# Shaping a minibinder for a TorD family chaperone

The target is a cytoplasmic chaperone of the TorD family from Ferroglobus, possibly a single domain of the full protein.

Target sequence: MKRQKIFKLFSLIFSFPTEETINEMRKLVEEIPEYSHVVEELTKMSLKDLQTEYTRLFVSSYPTLKCHPYESFYREGLVYGESTVEVREIYESRGLKYTYLSEPPDHVSVELEFLALTDDQEFFNRMKEWIFKFTERVKKHSKVYDLAAEELEKIFEGKE

The binder is a 93-residue miniprotein with three helices.

Starting sequence: MREEEIEELRKYQKKFLKVKIKFYILAGRRPFTRDGDDEDEEEEEEILAILRELEKKSQFLHEKIQRLIKYAEKNGISPEEIEKIHEEVAKEI

Predicted complex (target, then binder):
């Protein structure tokens, strides 16, 4: 489904950028060309510069992350909260097992990957409850990721 | 506000980011498996062991950095200067 490819693209966009993720984004937008401008904006800079910006926003900053990428932060003010457990249980109820430690299960990229695999409407509606707080921070703190945040908002505003 | 304290913070922040980047690259993007897929269990166990070591190292470095920040704040280093150090180190990666 086209919507699932869009979720996959945004899962890649909000993951740590590597040559592999950039290559996957470029291949994927051939099938959803209305989003090619987002990938073009991200790739105007060197991979190292993009990694620097990702790190500044989502990985490590003072006094805290600029743009916390975790559902539990927006619901509870903490990383690794009750939302983290709830989300893992939802994944397992759909026959998907979260097995790697790269990010907590409620990281925006993991939740978008779940939607890419399932197109689950109930989970989509769950993400709508917090995603706009995330995108608002991204737009405030980054000219690089601003366009991606704007397009992610449109995805969540228009669909049920 | 000693140059030594600032350099110590830079040093540990750089080590921390290098460990985090290694973690991201090694972990890759495989957040899900299907129930009942147990392919390559031995390979997965080796990778998971390495990731646990990196996570443990990153936790140690994070705690060290928090103590260095607290000391810097007590000695009057401004929030803006500490933030700038974090941003500069991220560019150095």
């Amino acid at each position: 489904m086209k919507r699932q490819k869009i979720f996959k693209l945004f899962s890649l966009i909000f993951s740590f950028p590597t040559e592999e993720t950039i290559n996957e984004m470029r291949k994927l937008v051939e099938e959803i060309p209305e989003y090619s401008h987002v990938v073009e904006e991200l790739t105007k800079m060197s991979l190292k510069d993009l990694q620097t910006e990702y790190t500044r926003l989502f990985v490590s900053s003072y006094p805290t992350l600029k743009c916390h990428p975790y559902e539990s932060f927006y619901r509870e003010g903490l990383v690794y909260g009750e939302s983290t457990v709830e989300v893992r249980e939802i994944y397992e109820s759909r026959g998907l097992k979260y097995t790697y430690l790269s990010e907590p299960p409620d990281h925006v990229s993991v939740e978008l990957e779940f939607l890419a695999l399932t197109d689950d409407q109930e989970f989509f509606n769950r993400m709508k409850e917090w995603i706009f707080k995330f995108t608002e921070r991204v737009k405030k703190h980054s000219k690089v990721y601003d366009l991606a945040a704007e397009e992610l908002e449109k995805i969540f505003e228009g669909k049920e | 506000m000693r140059e030594e304290e600032i350099e110590e913070l830079r040093k540990y922040q750089k080590k921390f980011l290098k460990v985090k980047i290694k973690f991201y690259i090694l972990a890759g993007r495989r957040p899900f498996t299907r129930d009942g897929d147990d392919e390559d269990e031995e390979e997965e166990e080796e990778i998971l062991a390495i990731l646990r070591e990196l996570e443990k190292k990153s936790q140690f470095l994070h705690e060290k950095i928090q103590r260095l920040i607290k000391y810097a704040e007590k000695n009057g280093i401004s929030p803006e200067e500490i933030e700038k150090i974090h941003e500069e180190v991220a560019k150095e990666i």

The site on the target includes F16, a helical stretch around T52 and T55, a loop carrying S60 and Y62, and a longer loop from G95 to E103. Beside that loop lies a hydrophobic patch formed by Y91, V110, F114 and L117.

Nothing here has been tested at the bench: all structures and effects on binding are computed. Each step applies mutations to the parent sequence, the best design so far, and only an improvement replaces it. Mutations always belong to the binder, and because they arrive together, their separate effects are uncertain.

## R34W and I69K

Binder R34, in the loop after helix 1, grazes target G95, while I69 in helix 2 rests against target Y62. Does this variant at least match the parent sequence?

No, it is predicted to fall far short. W34 lies against target G95 and L96, and K69 still meets Y62, but binder P31 loses target Y98. Putting a charge where isoleucine covered an aromatic ring may be costly.

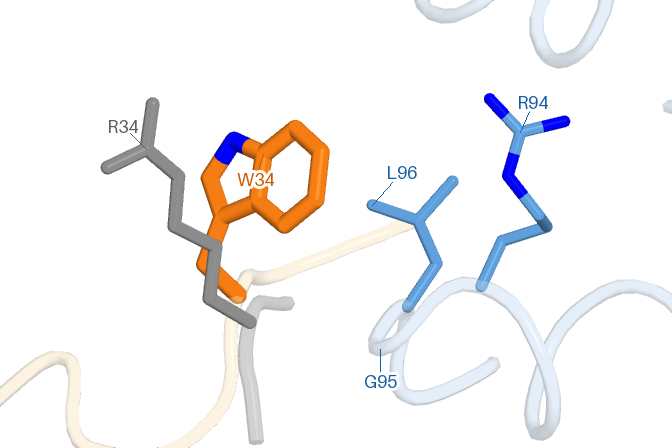
R34W beside target R94, G95 and L96, with the old side chain gray, the new one orange and target residues blue. In every panel, a dashed line is a polar contact in that particular model; only those that persist from model to model count as bonds in the text.

## F32M and L51F

Binder F32 in the loop fills the target's hydrophobic patch, while L51 in helix 2 brushes target Y100. Would this variant outcompete the parent sequence?

Plausibly not; they look evenly matched in the model. M32 keeps the heart of the patch but loses target Y98 and E113, while F51 settles against Y100. Flexible methionine may be an adequate filler, or the changes may cancel.

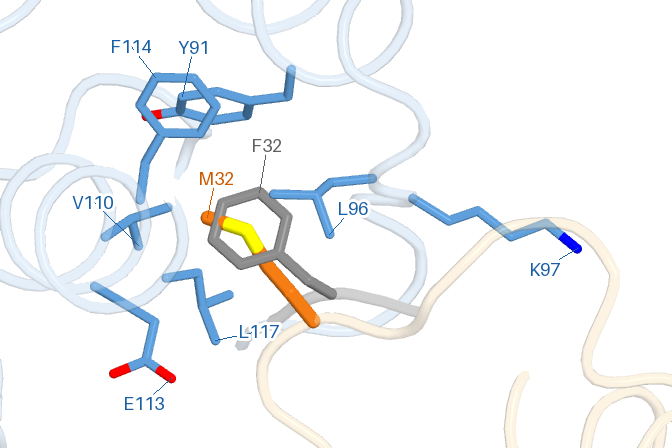
F32M among target Y91, L96, V110, F114 and L117.

## K20E and E87P

Binder K20 in helix 1 skims target V59, and E87 in helix 3 skims target R56. Is this variant a weaker or stronger partner?

Weaker, the prediction suggests. E20 leans on V59, but the binder's hydrogen bonds to target S60 and Y62 disappear. Proline may distort helix 3, and glutamate may be unwelcome near target E103.

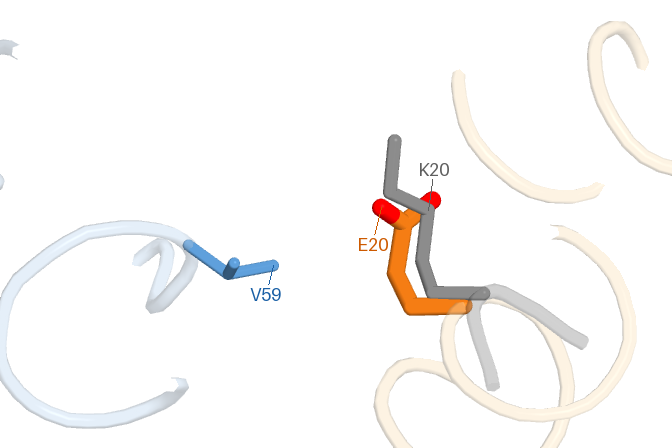
K20E next to target V59.

## A27S and H62K

Neither binder A27 in helix 1 nor H62 in helix 2 touches the target consistently. Are these mutations likely to reinforce the interaction?

Yes, it is predicted to be reinforced, and this variant becomes the parent sequence. S27 meets target S102, binder K20 moves against target V59, and K62 makes no lasting contact. A small polar residue plausibly suits the polar S102, though these modest contacts explain little.

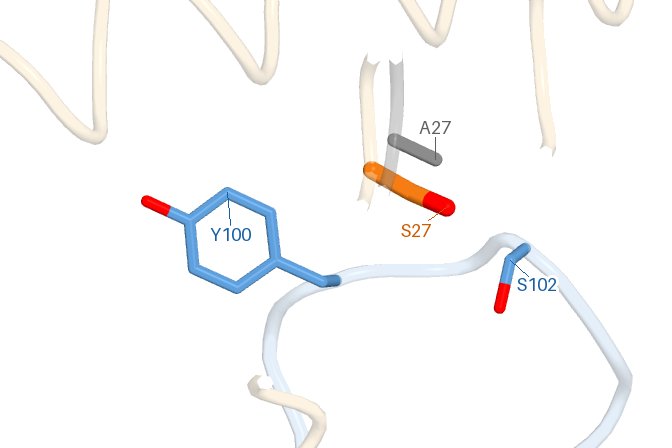
A27S near target Y100 and S102.

## Q13K and F23Y

In helix 1, binder Q13 hydrogen-bonds to target S60, and F23 lies against target L101 and S102. Will these mutations let the binder engage more strongly?

No, much less strongly, by prediction. K13 keeps the S60 bond and Y23 forms hydrogen bonds at L101 and S102, but helix 3 loses contacts with target T55, R56 and Y62. Local gains may come at the expense of the overall fit.

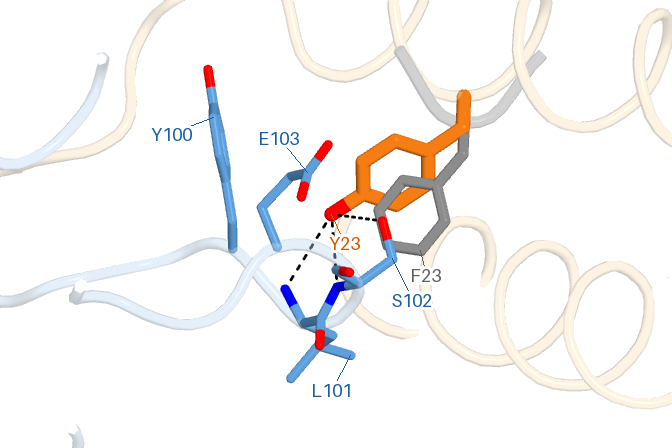
F23Y beside target Y100 through E103.

## R29N and I47L

Binder R29 in the loop hydrogen-bonds to target S11 and S15 and pairs with E113, but sits near the positive target K8. Binder I47 in helix 2 has no regular contact. Do these mutations favour binding or disfavour it?

Neither, the model suggests, so the parent sequence stands. N29 merely touches S15, and L47 stays off the target. Relief from repulsion, or a new salt bridge between binder K20 and target E103, may offset the lost bonds.

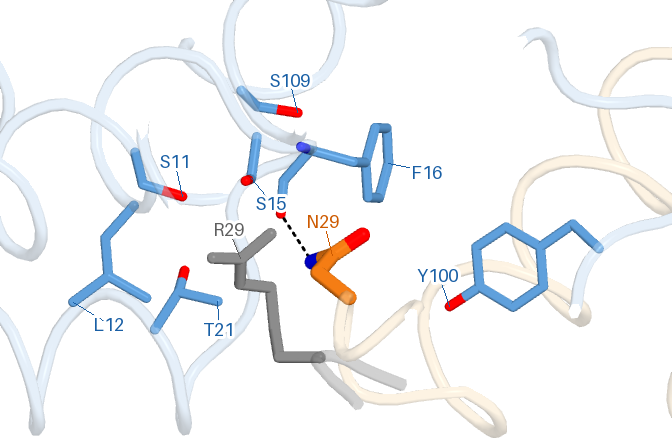
R29N near target S11, L12, S15 and T21.

## I21Y, R30L and F32L

Binder I21 in helix 1 contacts target F16. In the binder's loop, R30 has no stable contact and F32 occupies the hydrophobic patch. Is this variant at least as good as the parent sequence?

Yes, it is predicted to surpass it, and all three mutations carry forward. Y21 keeps F16 and adds packing and a hydrogen bond with target T55. L32 still covers target L96, Y98, F114 and L117, while L30 makes no persistent contact. Tyrosine may help by offering a ring to F16 and a hydroxyl to T55.

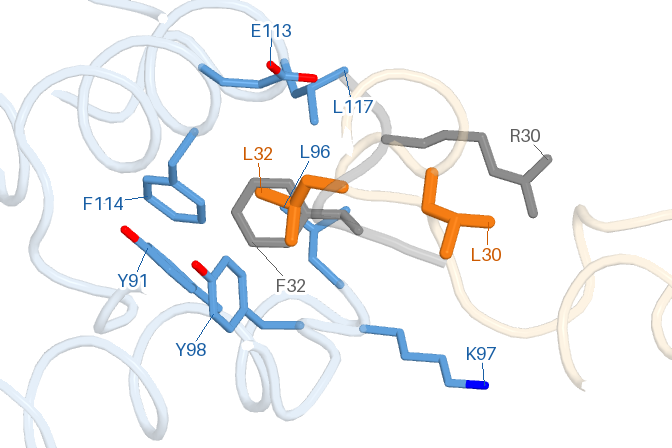
F32L and R30L, with target Y91, L96, Y98, F114 and L117.

## K20I and L48V

Binder K20 lightly touches target V59 and S102, and L48 in helix 2 grazes target T99. Would this variant win a contest with the parent sequence?

No, in the model it would lose heavily. I20 hardly reaches V59, and although V48 meets target L101, binder E55 loses target S102. Both new residues branch close to the backbone, which may suit these helices poorly.

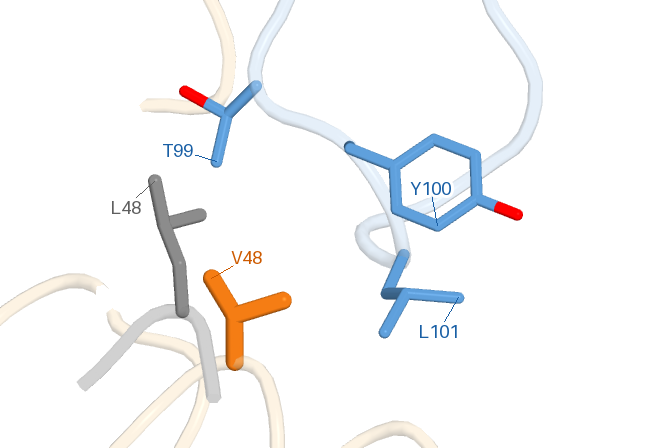
L48V near target T99, Y100 and L101.

## L17M and R34H

Binder L17 in helix 1 sits against target T55, and R34 against target L96. Does this pair make a weaker or stronger partner?

A far weaker one, as computed. Both replacements keep those contacts, yet binder Y21 loses its hold on T55. Methionine may disturb the neighbouring tyrosine, though the histidine could also be responsible.

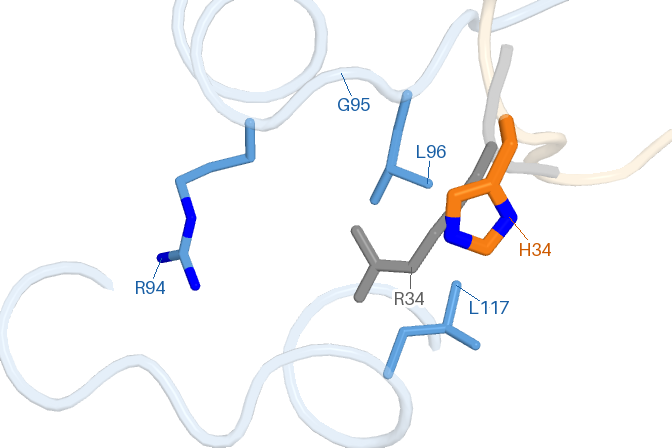
R34H beside target R94, G95 and L96.

## L32I and A90Q

Binder L32 sits in the hydrophobic patch, and A90 in helix 3 makes a backbone hydrogen bond to target T52. Is the interaction likely to be reinforced?

No, it is expected to be undermined. Q90 keeps that bond and reaches target T55, R56 and S60, but binder Y21 no longer packs against T55. I32 trades target Y98, E113 and L117 for Y91 and V110. Crowding near T55 or isoleucine's different shape could be the cause.

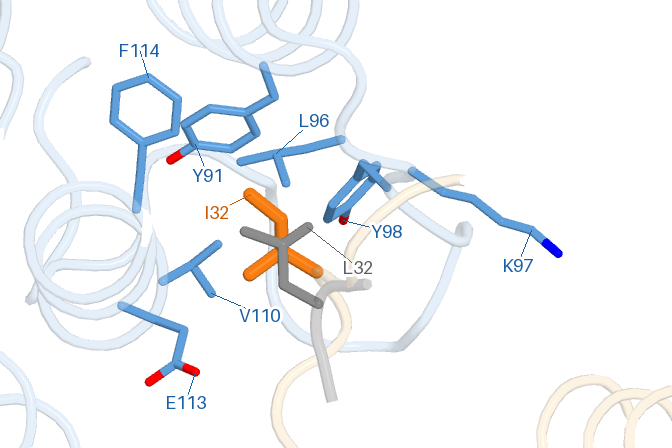
L32I among target Y91, L96, Y98, V110 and F114.

## K20R and L51I

Binder K20 only brushes target V59 and S102, and L51 now has no consistent contact. Will the binder grip more strongly with these mutations?

Yes, the prediction is a stronger grip, and this becomes the parent sequence. R20 hydrogen-bonds to S102 and forms a salt bridge with target E103, while I51 and binder F23 both close on target Y100. Arginine's reach and charge plausibly suit the polar end of this loop, with nonpolar packing serving its tyrosine.

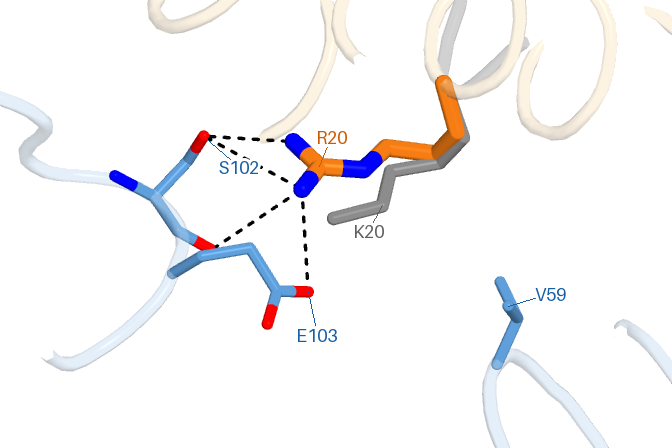
K20R with target V59, S102 and E103.

## P31N, Q66D and A90I

Binder P31 in the loop rests on target E113, Q66 in helix 2 has no lasting contact, and A90 bonds to target T52 through its backbone. Does this trio favour binding or disfavour it?

It strongly disfavours predicted binding. N31 scarcely touches the target, D66 stays clear, and I90 swaps the backbone bond for packing on target T52, T55 and R56. Binder R20 loses its salt bridge. Removing proline may loosen the loop, and position 90 may have little room.

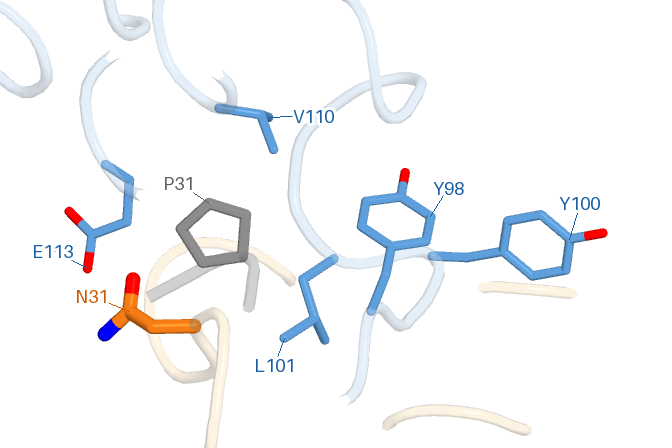
P31N near target Y98, L101, V110 and E113.

## P31N and E44V

Binder P31 again starts against target E113, while E44 in helix 2 makes no regular contact. Can this variant equal the parent sequence?

No, it is computed to fall far below. V44 stays off the target, and N31 hydrogen-bonds to target T99, L101 and S102, but binder R20 loses both S102 and E103. Two setbacks with P31N, despite different contacts, hint that proline's rigidity matters.

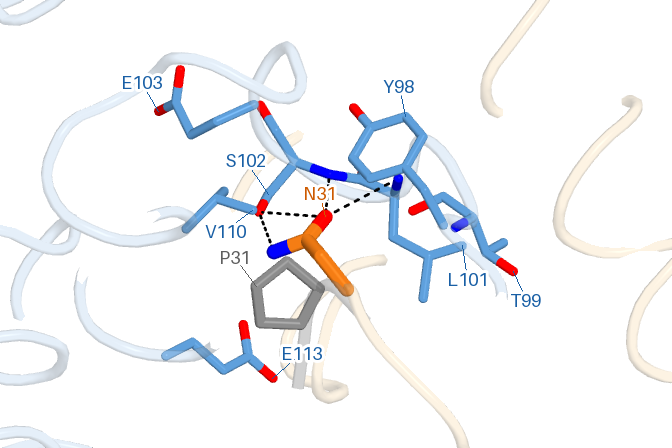
P31N with target Y98, T99, L101, S102 and V110.

## Q13F and Q66D

Binder Q13 hydrogen-bonds to target S60, while Q66 has no stable contact. Would this variant beat the parent sequence to the target?

No, it is predicted to lose by a wide margin. F13 moves onto target Y62 and cannot bond to S60, while D66 remains uninvolved. Binder L17 and R20 also lose contacts, suggesting that helix 1 shifts.

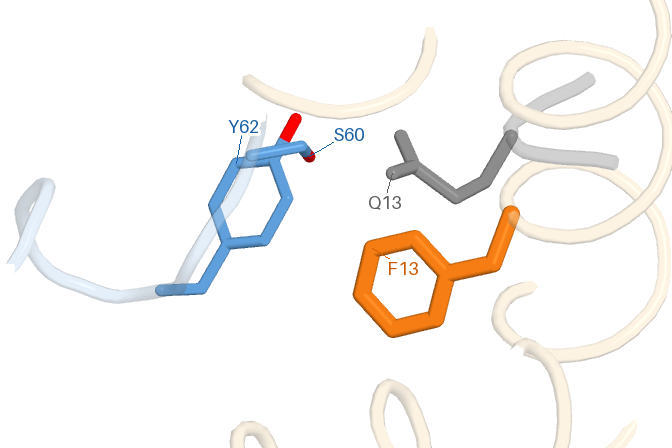
Q13F beside target S60 and Y62.

## Q13K and E73V

Binder Q13 hydrogen-bonds to target S60, and E73 in helix 2 does the same with target Y62. Is this variant the weaker or the stronger partner?

Much weaker, it appears from the model. K13 keeps its bond, but V73 can only pack against Y62, and binder R20 and Y21 lose hydrogen bonds. Every variant at position 13 has fared badly, so a bond to S60 seems insufficient; glutamine's size and neutrality may also count.

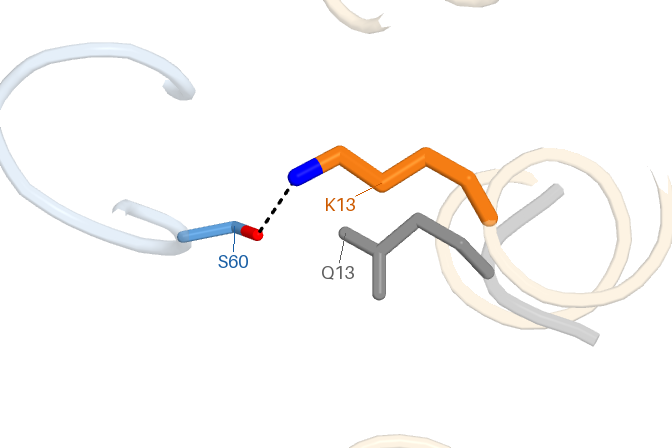
Q13K next to target S60.

## R34I and E55R

Binder R34 skims target R94, G95 and L96. Binder E55 in helix 2 hydrogen-bonds to the backbone of target L101 and S102 and to the S102 side chain. Are these mutations likely to strengthen the interaction?

No, they are predicted to undermine it severely. I34 makes only glancing contact, and R55 meets target Y100 and bonds to L101 but loses S102. Glutamate can accept hydrogen bonds from backbone amides, a role arginine's side chain cannot fill, which may explain the drop.

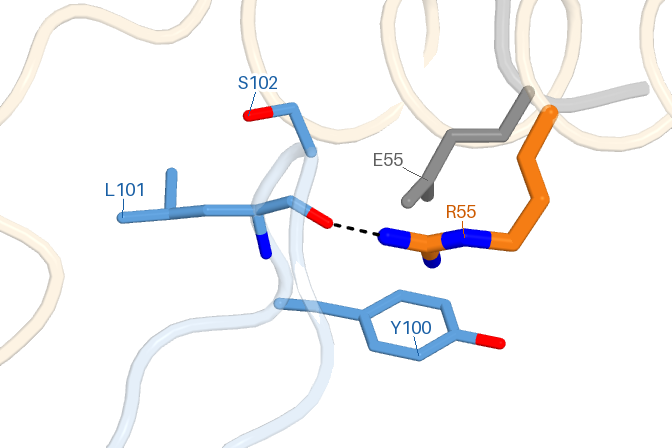
E55R beside target Y100, L101 and S102.

## I25L and E73L

Binder I25 in helix 1 grazes target T18, and E73 hydrogen-bonds to target Y62. Will these mutations let the binder hold on more strongly?

No, less strongly, according to the prediction. L25 fits against T18, but L73 hardly reaches Y62, and binder F23 loses target Y100 and E103. Like valine, leucine cannot bond to the tyrosine hydroxyl, which may contribute.

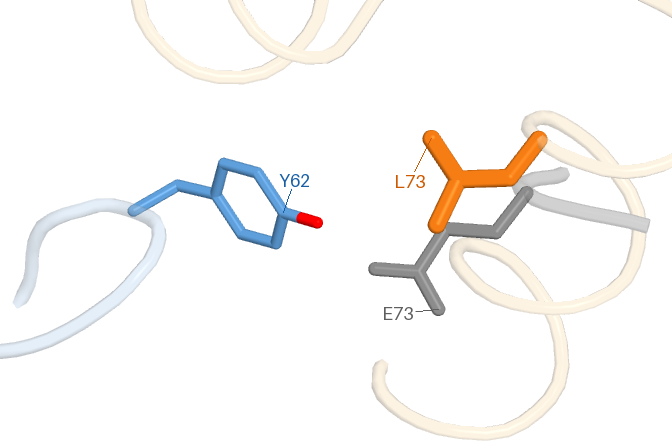
E73L next to target Y62.

## What this target wants from a binder

The best design combines K20R, I21Y, A27S, R30L, F32L, L51I and H62K. It is predicted to bind far better than the start, with a confidently modelled interface.

Final sequence: MREEEIEELRKYQKKFLKVRYKFYILSGRLPLTRDGDDEDEEEEEEILAIIRELEKKSQFLKEKIQRLIKYAEKNGISPEEIEKIHEEVAKEI

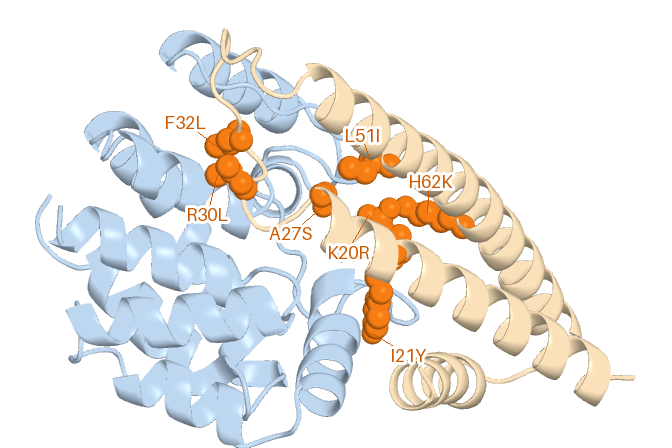
The final complex, with the target pale blue, the binder pale orange and side chains that differ from the start as orange spheres.

The predictions favour a nonpolar side chain at binder position 32 for the target's hydrophobic patch. Leucine, phenylalanine and methionine all appear workable, with isoleucine more doubtful. Nearby, binder T33 and D35 pair their backbones with target K97 and G95.

Along the rest of that target loop, they favour arginine at binder position 20 for S102 and E103, glutamate at 55 for the backbone and S102, and F23, S27 and I51 around target Y100. Binder Y21 bridges target F16 and T55, and binder Y24 spans F16, V59 and E103. Target S60 seems to prefer glutamine at 13, while target Y62 takes packing from binder I69 and helix 3, plus a hydrogen bond from glutamate at 73.

The predictions discourage replacing binder P31 or R34, enlarging A90, placing proline within helix 3, and trading the polar partners of target S60, Y62 and S102 for hydrophobic ones. These lessons are inferred from combined mutations, but a theme recurs: new contacts often accompany weaker predicted binding when established ones are lost elsewhere.